# Fitting a nanobody to the helical face of a DUF3791 protein

A surface that mixes nonpolar and charged side chains poses a double problem: a binder must cover the nonpolar groups closely while leaving each charge either water or a polar partner. The largely helical site considered here, on a DUF3791 domain-containing protein from Bacteroidales, is such a surface, and the binder is a nanobody. All structures and binding effects, however plausible, are computed predictions rather than measurements.

Target sequence: MTREHVEYITAVIGTLSLMLGVSSSCIYNRINAAGIIDGYLVKCYDVLHTFSLEYVAQDIIDIMKRKGLEIC

Starting nanobody: QVQLVESGGGSVQAGGSLRLSCAASGYTFDLVLVAWFRQAPGKGDERVAVILRVSGGTNYADSVKGRFTISQDNAKNTVYLQMNSLKPEDTALYYCASETLDSTSYGFDNWGQGTQVTVSS

Predicted complex (target, then binder):
């Protein structure tokens, strides 16, 4: 995992924390268990980083909801 | 497996419009991202539009912004590219690609064969 990927993941999780009012560690643990870190944010970095952080954060919320999973 | 089939290409005069379709079939539940690319003769691939399938977010290359619109019909598992105000430099093979969430491969998982768009002056 590159430095760019780590910084991006951190920014997305921070945005989720602000939007949802929950801890970053809880968000990381839940979305990582759903495969979103490696299977989406890292895999699709070249595409996703061209969107705003708010768009990507909202997209993750919607993906988790579609899978029947809660983010904290 | 997801399969992608493009349609809607053709020949049109500059200033004209076309609508391309990218029909997805197979296991589409985890399909999270669709992009339209184009390849002109002697040039590399250009990603012209992206849609985040679950949330509906969209993004465009500067070369097409304001002229092209990506949209979707989830009931038909189809993504569209509405191309307006076409220019000769838009001439290319247009193809769609997709990503699924549970992929074991790097990059886009699935690619269509493409549909030719030719814009004459």
């Amino acid at each position: 995992m590159t430095r760019e990927h780590v910084e991006y993941i951190t920014a997305v999780i921070g945005t989720l924390s602000l939007m949802l009012g929950v801890s970053s560690s809880c968000i990381y643990n839940r979305i990582n268990a759903a495969g979103i870190i490696d299977g989406y944010l890292v895999k699709c970095y070249d595409v996703l980083h061209t969107f705003s952080l708010e768009y990507v954060a909202q997209d993750i919320i919607d993906i988790m909801k579609r899978k029947g999973l809660e983010i904290c | 497996q997801v399969q992608l089939v493009e349609s809607g290409g053709g020949s049109v005069q500059a200033g004209g419009s076309l609508r391309l379709s990218c029909a997805a079939s197979g296991y589409t539940f985890d399909l999270v991202l669709v992009a339209w690319f184009r390849q002109a003769p002697g040039k590399g691939d250009e990603r012209v539009a992206v849609i985040l399938r679950v949330s509906g977010g969209t993004n465009y290359a500067d070369s097409v912004k304001g002229r092209f619109t990506i949209s979707q019909d989830n009931a038909k598992n189809t993504v569209y590219l509405q191309m307006n105000s076409l220019k000769p430099e838009d001439t290319a093979l247009y193809y769609c690609a997709s990503e699924t969430l549970d992929s074991t491969s790097y990059g886009f998982d699935n690619w269509g064969q493409g549909t030719q768009v030719t814009v004459s002056s």

Numbering is sequential along each chain and follows no antibody scheme. Each step mutates the current lead, the best nanobody so far.

## CDR2 at the target's Phe51

The first step, Val50Met, alters a CDR2 residue resting on the target's Val47 and Phe51. According to the model, it likely diminishes binding. Methionine keeps both neighbours, so the contacts do not explain the loss, although a longer, more flexible chain may fit less well than compact valine.

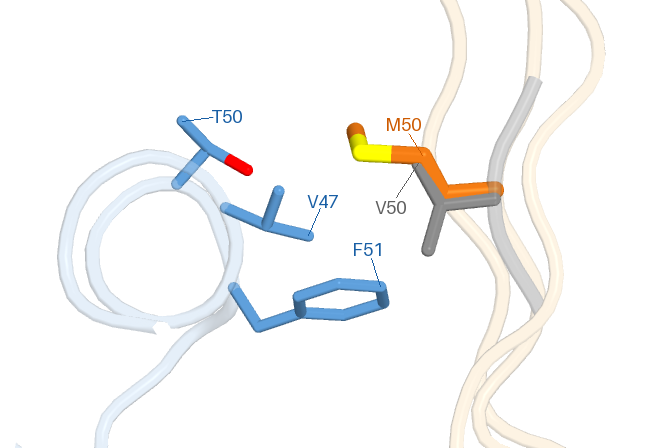
Val50Met beside target Val47, Thr50 and Phe51, with the old side chain gray, the new one orange and target residues blue. Here and below, any dashes link polar atoms that lie close in one sampled model; the discussion ignores those that don't recur across predictions.

Leu52Asn replaces a nearby leucine that lies against the target's Phe51 and Asp59. It is predicted to weaken binding greatly. No reliable bound arrangement emerges, so one can only infer that a short polar amide is a poor substitute for leucine's hydrocarbon.

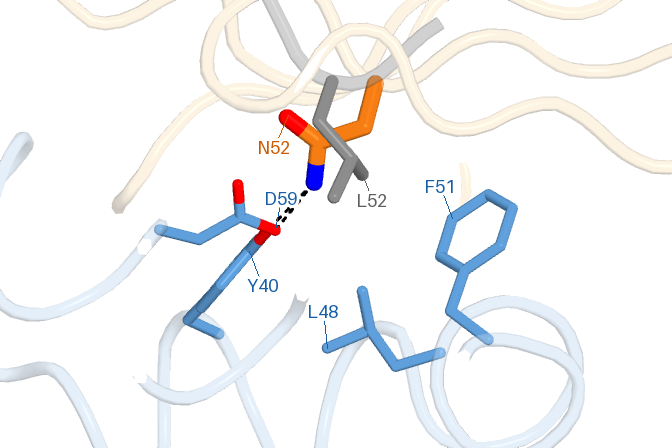
Leu52Asn with target Tyr40, Leu48, Phe51 and Asp59.

## Around the target's Lys43 and Ile63

Tyr106Pro changes a CDR3 residue that only grazes the target's Lys43. What it produces in the model is essentially unaltered binding, and tyrosine stays. Proline makes no lasting contact, suggesting that the ring contributes little at this stage.

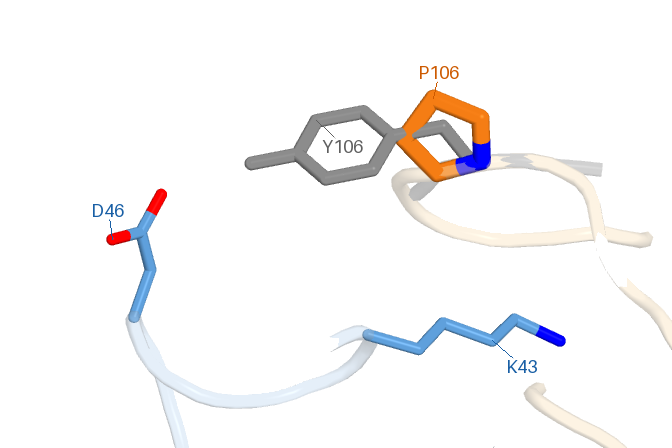
Tyr106Pro near target Lys43 and Asp46.

In CDR1, Val32Lys replaces a valine seated on the target's Tyr40 and Ile63. Introducing it is expected to lower binding sharply. Lysine reaches the same residues, but the binder's Arg47 loses its hydrogen bond to the target's Asp46 backbone, and binder Val54 leaves target Arg66. Confining a charge among nonpolar groups is probably costly.

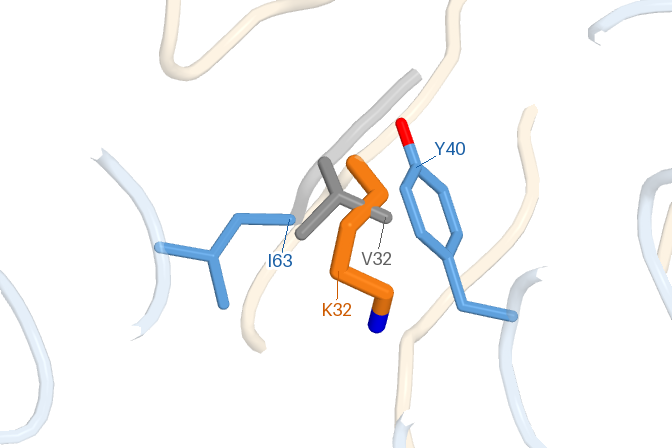
Val32Lys against target Tyr40 and Ile63.

Val54Ala trims a CDR2 side chain touching the target's Asp62, Ile63 and Arg66. The variant shows a predicted affinity gain and becomes the current lead. Alanine retains Asp62 and Ile63. Elsewhere, binder Asp30 gains a salt bridge to target Lys67 and binder Leu101 meets target Gly39, while binder Phe29 parts from Arg66. Less bulk may let the loops settle more comfortably.

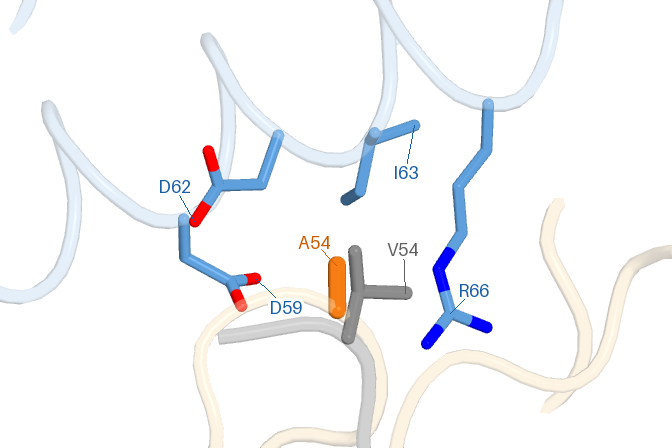
Val54Ala beside target Asp59, Asp62, Ile63 and Arg66.

## The nonpolar side chains of CDR2

Val50Leu enlarges the valine adjoining the target's Val47 and Phe51. By the model's account, it likely diminishes binding severely. Leucine holds Val47 but loses Phe51, and the binder's Asn59 no longer bonds to the target's Thr50 backbone. Together with methionine, this suggests that longer side chains fit poorly here.

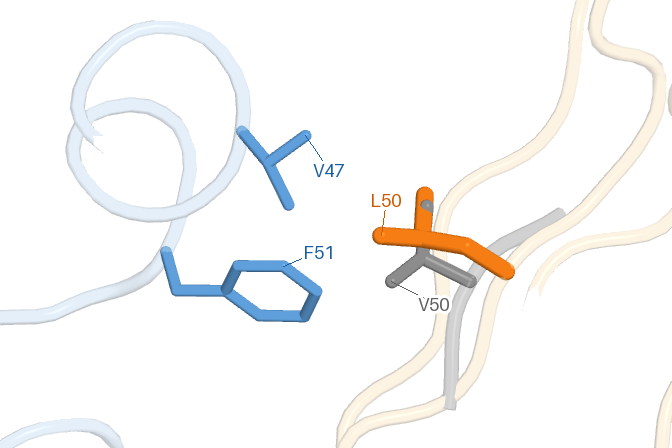
Val50Leu with target Val47 and Phe51.

Leu52Phe puts an aromatic ring where leucine meets the target's Phe51 and Asp59. This greatly weakens predicted binding. The ring additionally reaches target Leu48 and Val56, yet the bond from binder Asn59 to the Thr50 backbone again disappears. The wider contact perhaps comes at the price of displacing the rest of CDR2.

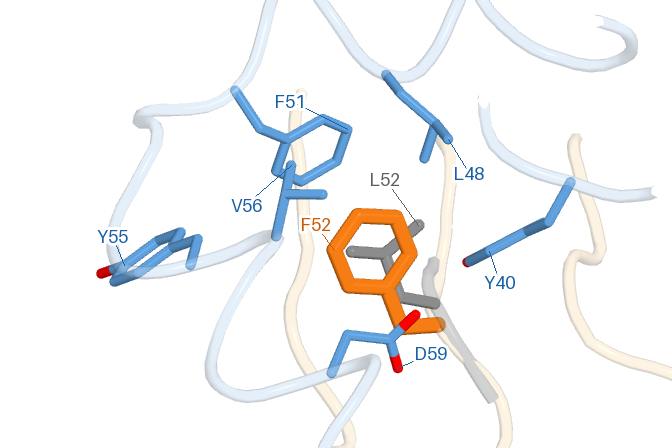
Leu52Phe among target Tyr40, Leu48, Phe51, Tyr55, Val56 and Asp59.

Ala54Thr changes the alanine lying against the target's Asp62 and Ile63. The computed result is much weaker binding. Threonine keeps both contacts, and the backbone of binder Leu31 even gains a hydrogen bond to target Arg66, so the contacts offer no clear cause. Since valine also trails alanine, a branched side chain may crowd this spot.

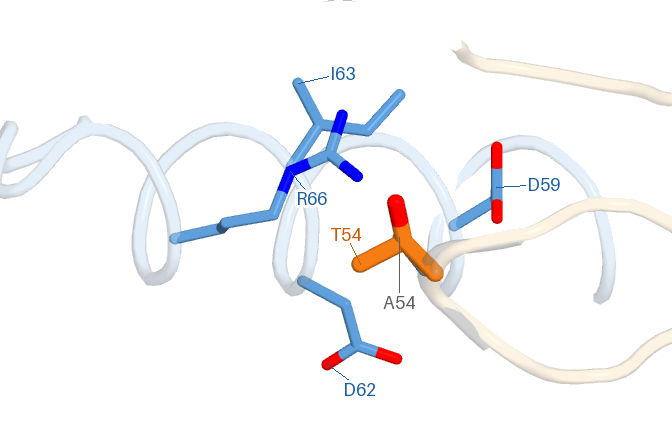
Ala54Thr beside target Asp59, Asp62, Ile63 and Arg66.

## CDR3 and CDR1 near the target's lysines

Gly107Ile adds a side chain to a CDR3 glycine that brushes the target's Lys43. Introducing it is expected to lower binding. Isoleucine reaches target Cys44, and Lys43 gains a hydrogen bond with binder Ser103, but loses its bond to the binder's Thr100 backbone and its salt bridge with binder Asp109. Glycine probably helps the loop wrap around this lysine.

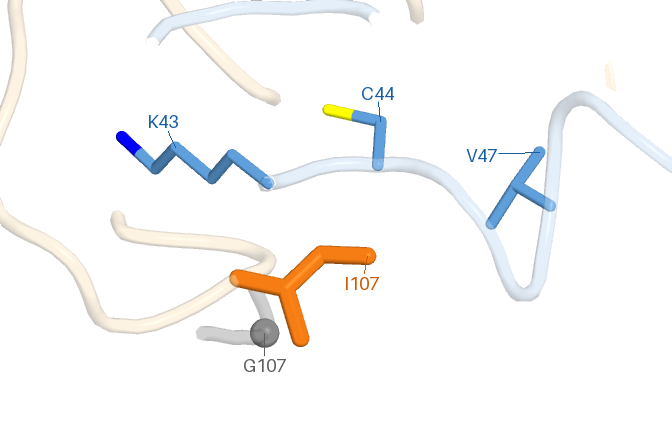
Gly107Ile near target Lys43, Cys44 and Val47.

Asp30Ser removes the CDR1 carboxylate paired with the target's Lys67. The variant shows a predicted affinity loss. Serine finds no stable partner, and binder Leu101 slips from target Gly39 and Tyr40. The missing charge pair is a plausible cause, though the CDR3 shift may contribute.

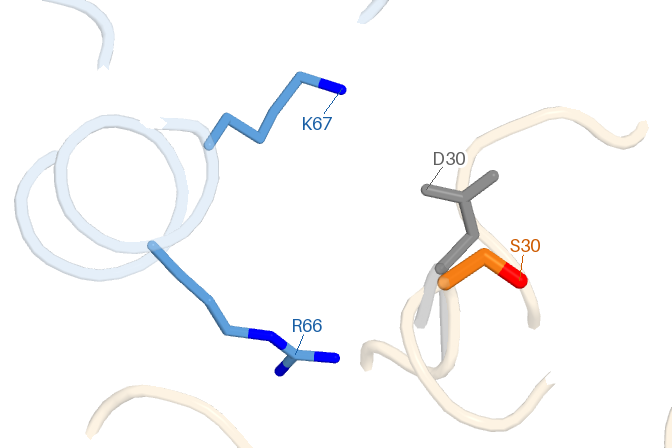
Asp30Ser with target Arg66 and Lys67.

Leu33Ile moves the branch point of a CDR1 side chain touching the target's Cys44 and Val47. The model indicates that it likely enhances binding, and it joins Val54Ala in the current lead. Isoleucine keeps both partners and adds target Tyr40 and Leu48. Meanwhile, binder Tyr106 settles against target Lys43, and the binder's Gly107 backbone hydrogen-bonds to that lysine. A better nonpolar fit appears to help seat CDR3 too.

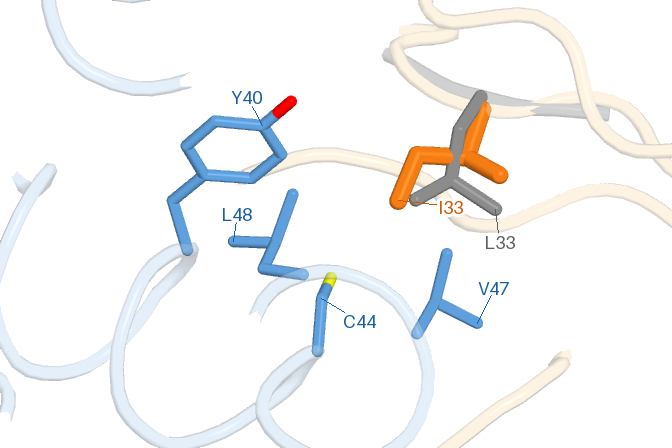
Leu33Ile among target Tyr40, Cys44, Val47 and Leu48.

## The CDR3 loop and the CDR2 turn

Thr104Leu alters a CDR3 residue with no persistent target contact. It leaves predicted binding about unchanged and is not retained. Leucine likewise finds no partner and, despite small shifts elsewhere in the loop, probably faces solvent.

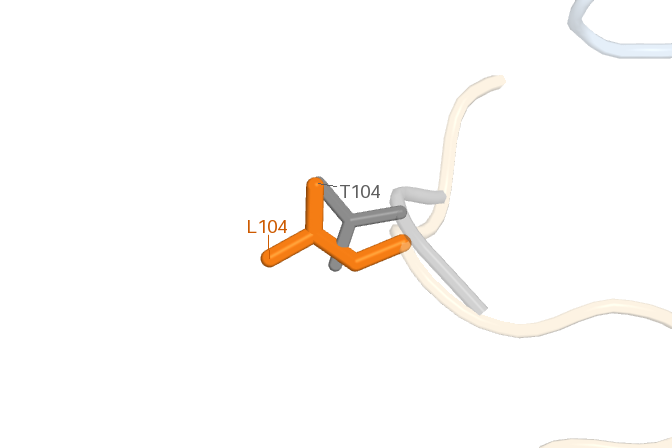
Thr104Leu, with no target residue close enough to be drawn.

Gly57Ala adds a methyl group where CDR2 only skims the target's Phe51. What it produces is tighter modelled binding, and it is carried into the current lead. Alanine rests on both Phe51 and target Tyr55, apparently filling a small gap beside the rings without disturbing other contacts.

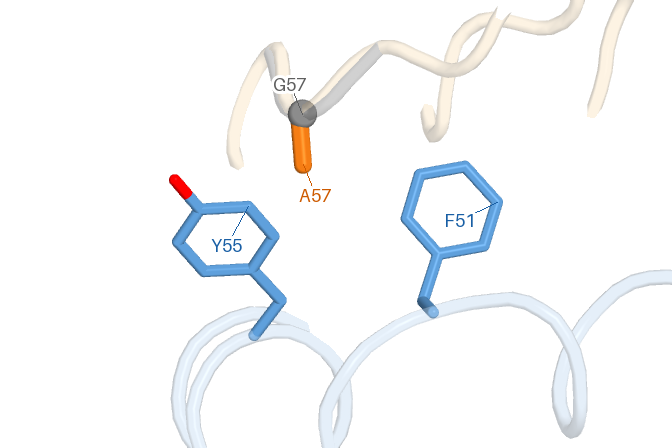
Gly57Ala against target Phe51 and Tyr55.

Ser105Lys replaces a CDR3 serine in marginal contact with the target's Lys43. The variant is near parity in predicted affinity, and serine stays. The new lysine is equally peripheral, and can presumably turn its charge toward water.

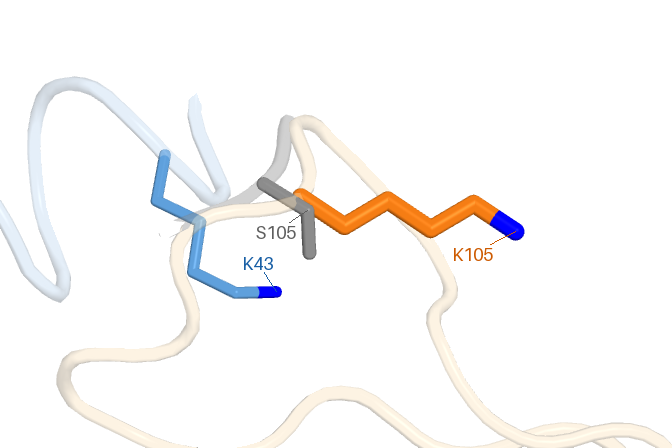
Ser105Lys near target Lys43.

Ser55Ile changes a CDR2 serine that hydrogen-bonds to the target's Asp59 through both backbone and hydroxyl. In the model, it likely diminishes binding. Isoleucine keeps the backbone bond and reaches target Tyr55 and Gln58, but the hydroxyl bond is gone and binder Ala54 leaves target Ile63. Added nonpolar surface seems not to repay these losses.

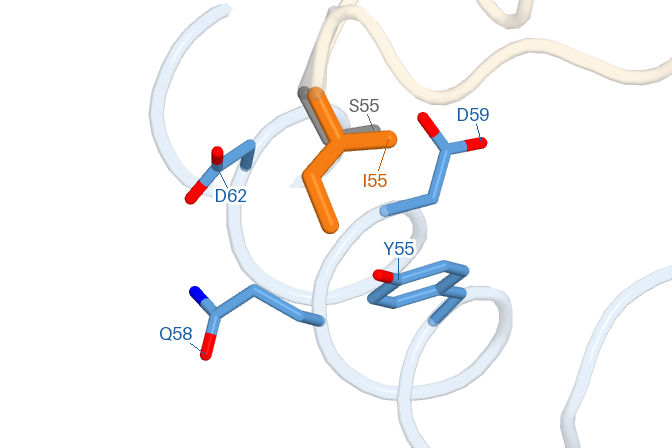
Ser55Ile beside target Tyr55, Gln58, Asp59 and Asp62.

Leu52Tyr replaces the leucine now nestled among the target's Leu48, Phe51 and Asp59. It is predicted to weaken binding drastically. The complex cannot be placed with confidence, so new contacts are unknown. Taken with asparagine and phenylalanine, the result suggests a space suited to leucine in both shape and nonpolar character.

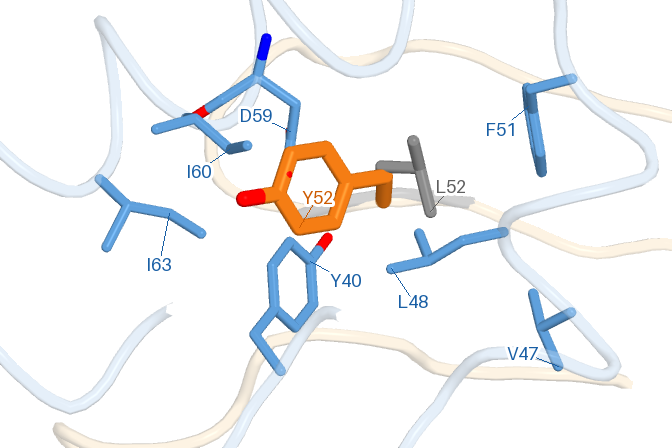
Leu52Tyr laid onto the current lead's pose, with target residues including Leu48, Phe51 and Asp59.

## CDR3 beside the target's Gly39

Leu101Ser shortens a side chain covering the target's Ile36, Gly39 and Tyr40. The computed result is roughly unaltered binding, and leucine is kept. Serine only brushes target Gly39 and Lys43. Binder Tyr106 releases target Asp46, while the binder's Ser105 backbone gains a hydrogen bond to Lys43, so the loop may compensate by rearranging.

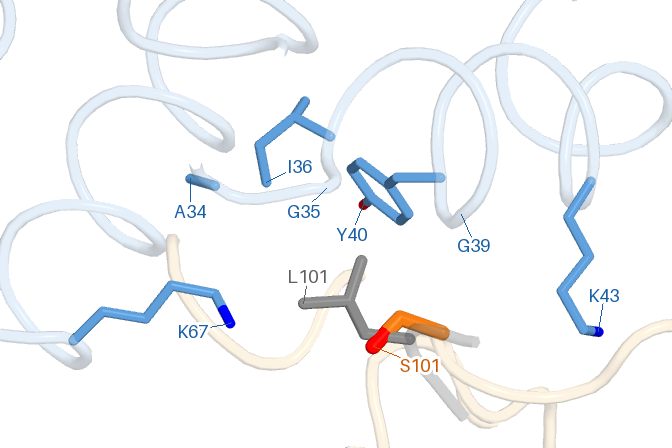
Leu101Ser with target residues including Ile36, Gly39, Tyr40 and Lys43.

Ser103Asn alters a residue lightly touching the target's Asp38 and Gly39. Introducing it is expected to leave binding largely intact, and the current lead stands. Asparagine grazes only Asp38, while target Lys43 loses its salt bridge with binder Glu99 and a hydrogen bond to binder Gly107. The lysine's remaining partners may suffice.

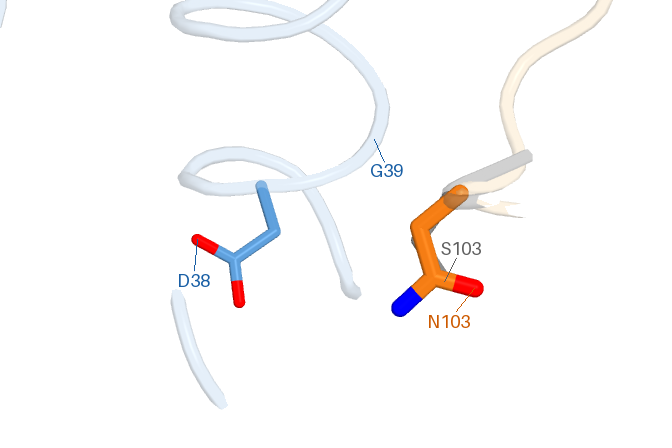
Ser103Asn near target Asp38 and Gly39.

## The interface as a whole

The best design is Leu33Ile/Val54Ala/Gly57Ala, which has a confidently modelled interface and is predicted to bind far better than the starting nanobody.

Final sequence: QVQLVESGGGSVQAGGSLRLSCAASGYTFDLVIVAWFRQAPGKGDERVAVILRASGATNYADSVKGRFTISQDNAKNTVYLQMNSLKPEDTALYYCASETLDSTSYGFDNWGQGTQVTVSS

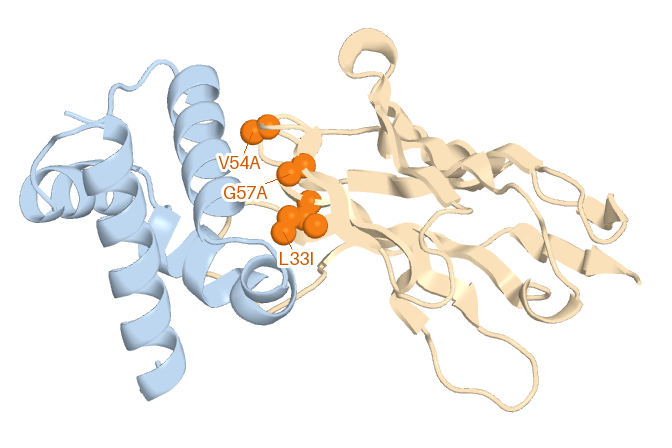
The final complex, with the target pale blue, the binder pale orange and the side chains that differ from the start as orange spheres.

The predictions favor a closely fitted core of modest aliphatic side chains over the target's Tyr40, Cys44, Val47, Leu48 and Phe51, supplied by the binder's Val32, Ile33, Val50 and Leu52. Beside this core they favor a single methyl group at binder positions 54 and 57, facing the target's Ile63 and its Phe51 and Tyr55 rings respectively.

The favored polar contacts join binder Ser55 to target Asp59 and binder Asn59 to target Thr50, although Asn59 is never itself mutated. Binder Gly107 appears to help CDR3 surround the target's Lys43 with backbone and acidic groups. Aspartate is preferred to serine at binder position 30, even though its salt bridge is not among the final contacts. Binder positions 101 and 103 to 106 each tolerate the one substitution tried, though Tyr106 is tested before it gains its closer contacts.

The changes to avoid, by these predictions, are lysine at binder position 32, longer chains at 50, polar or aromatic residues at 52, branching at 54, and bulky nonpolar replacements for Ser55 or Gly107. At this site, reaching more of the target seems to help only when the surrounding fit and hydrogen bonds survive.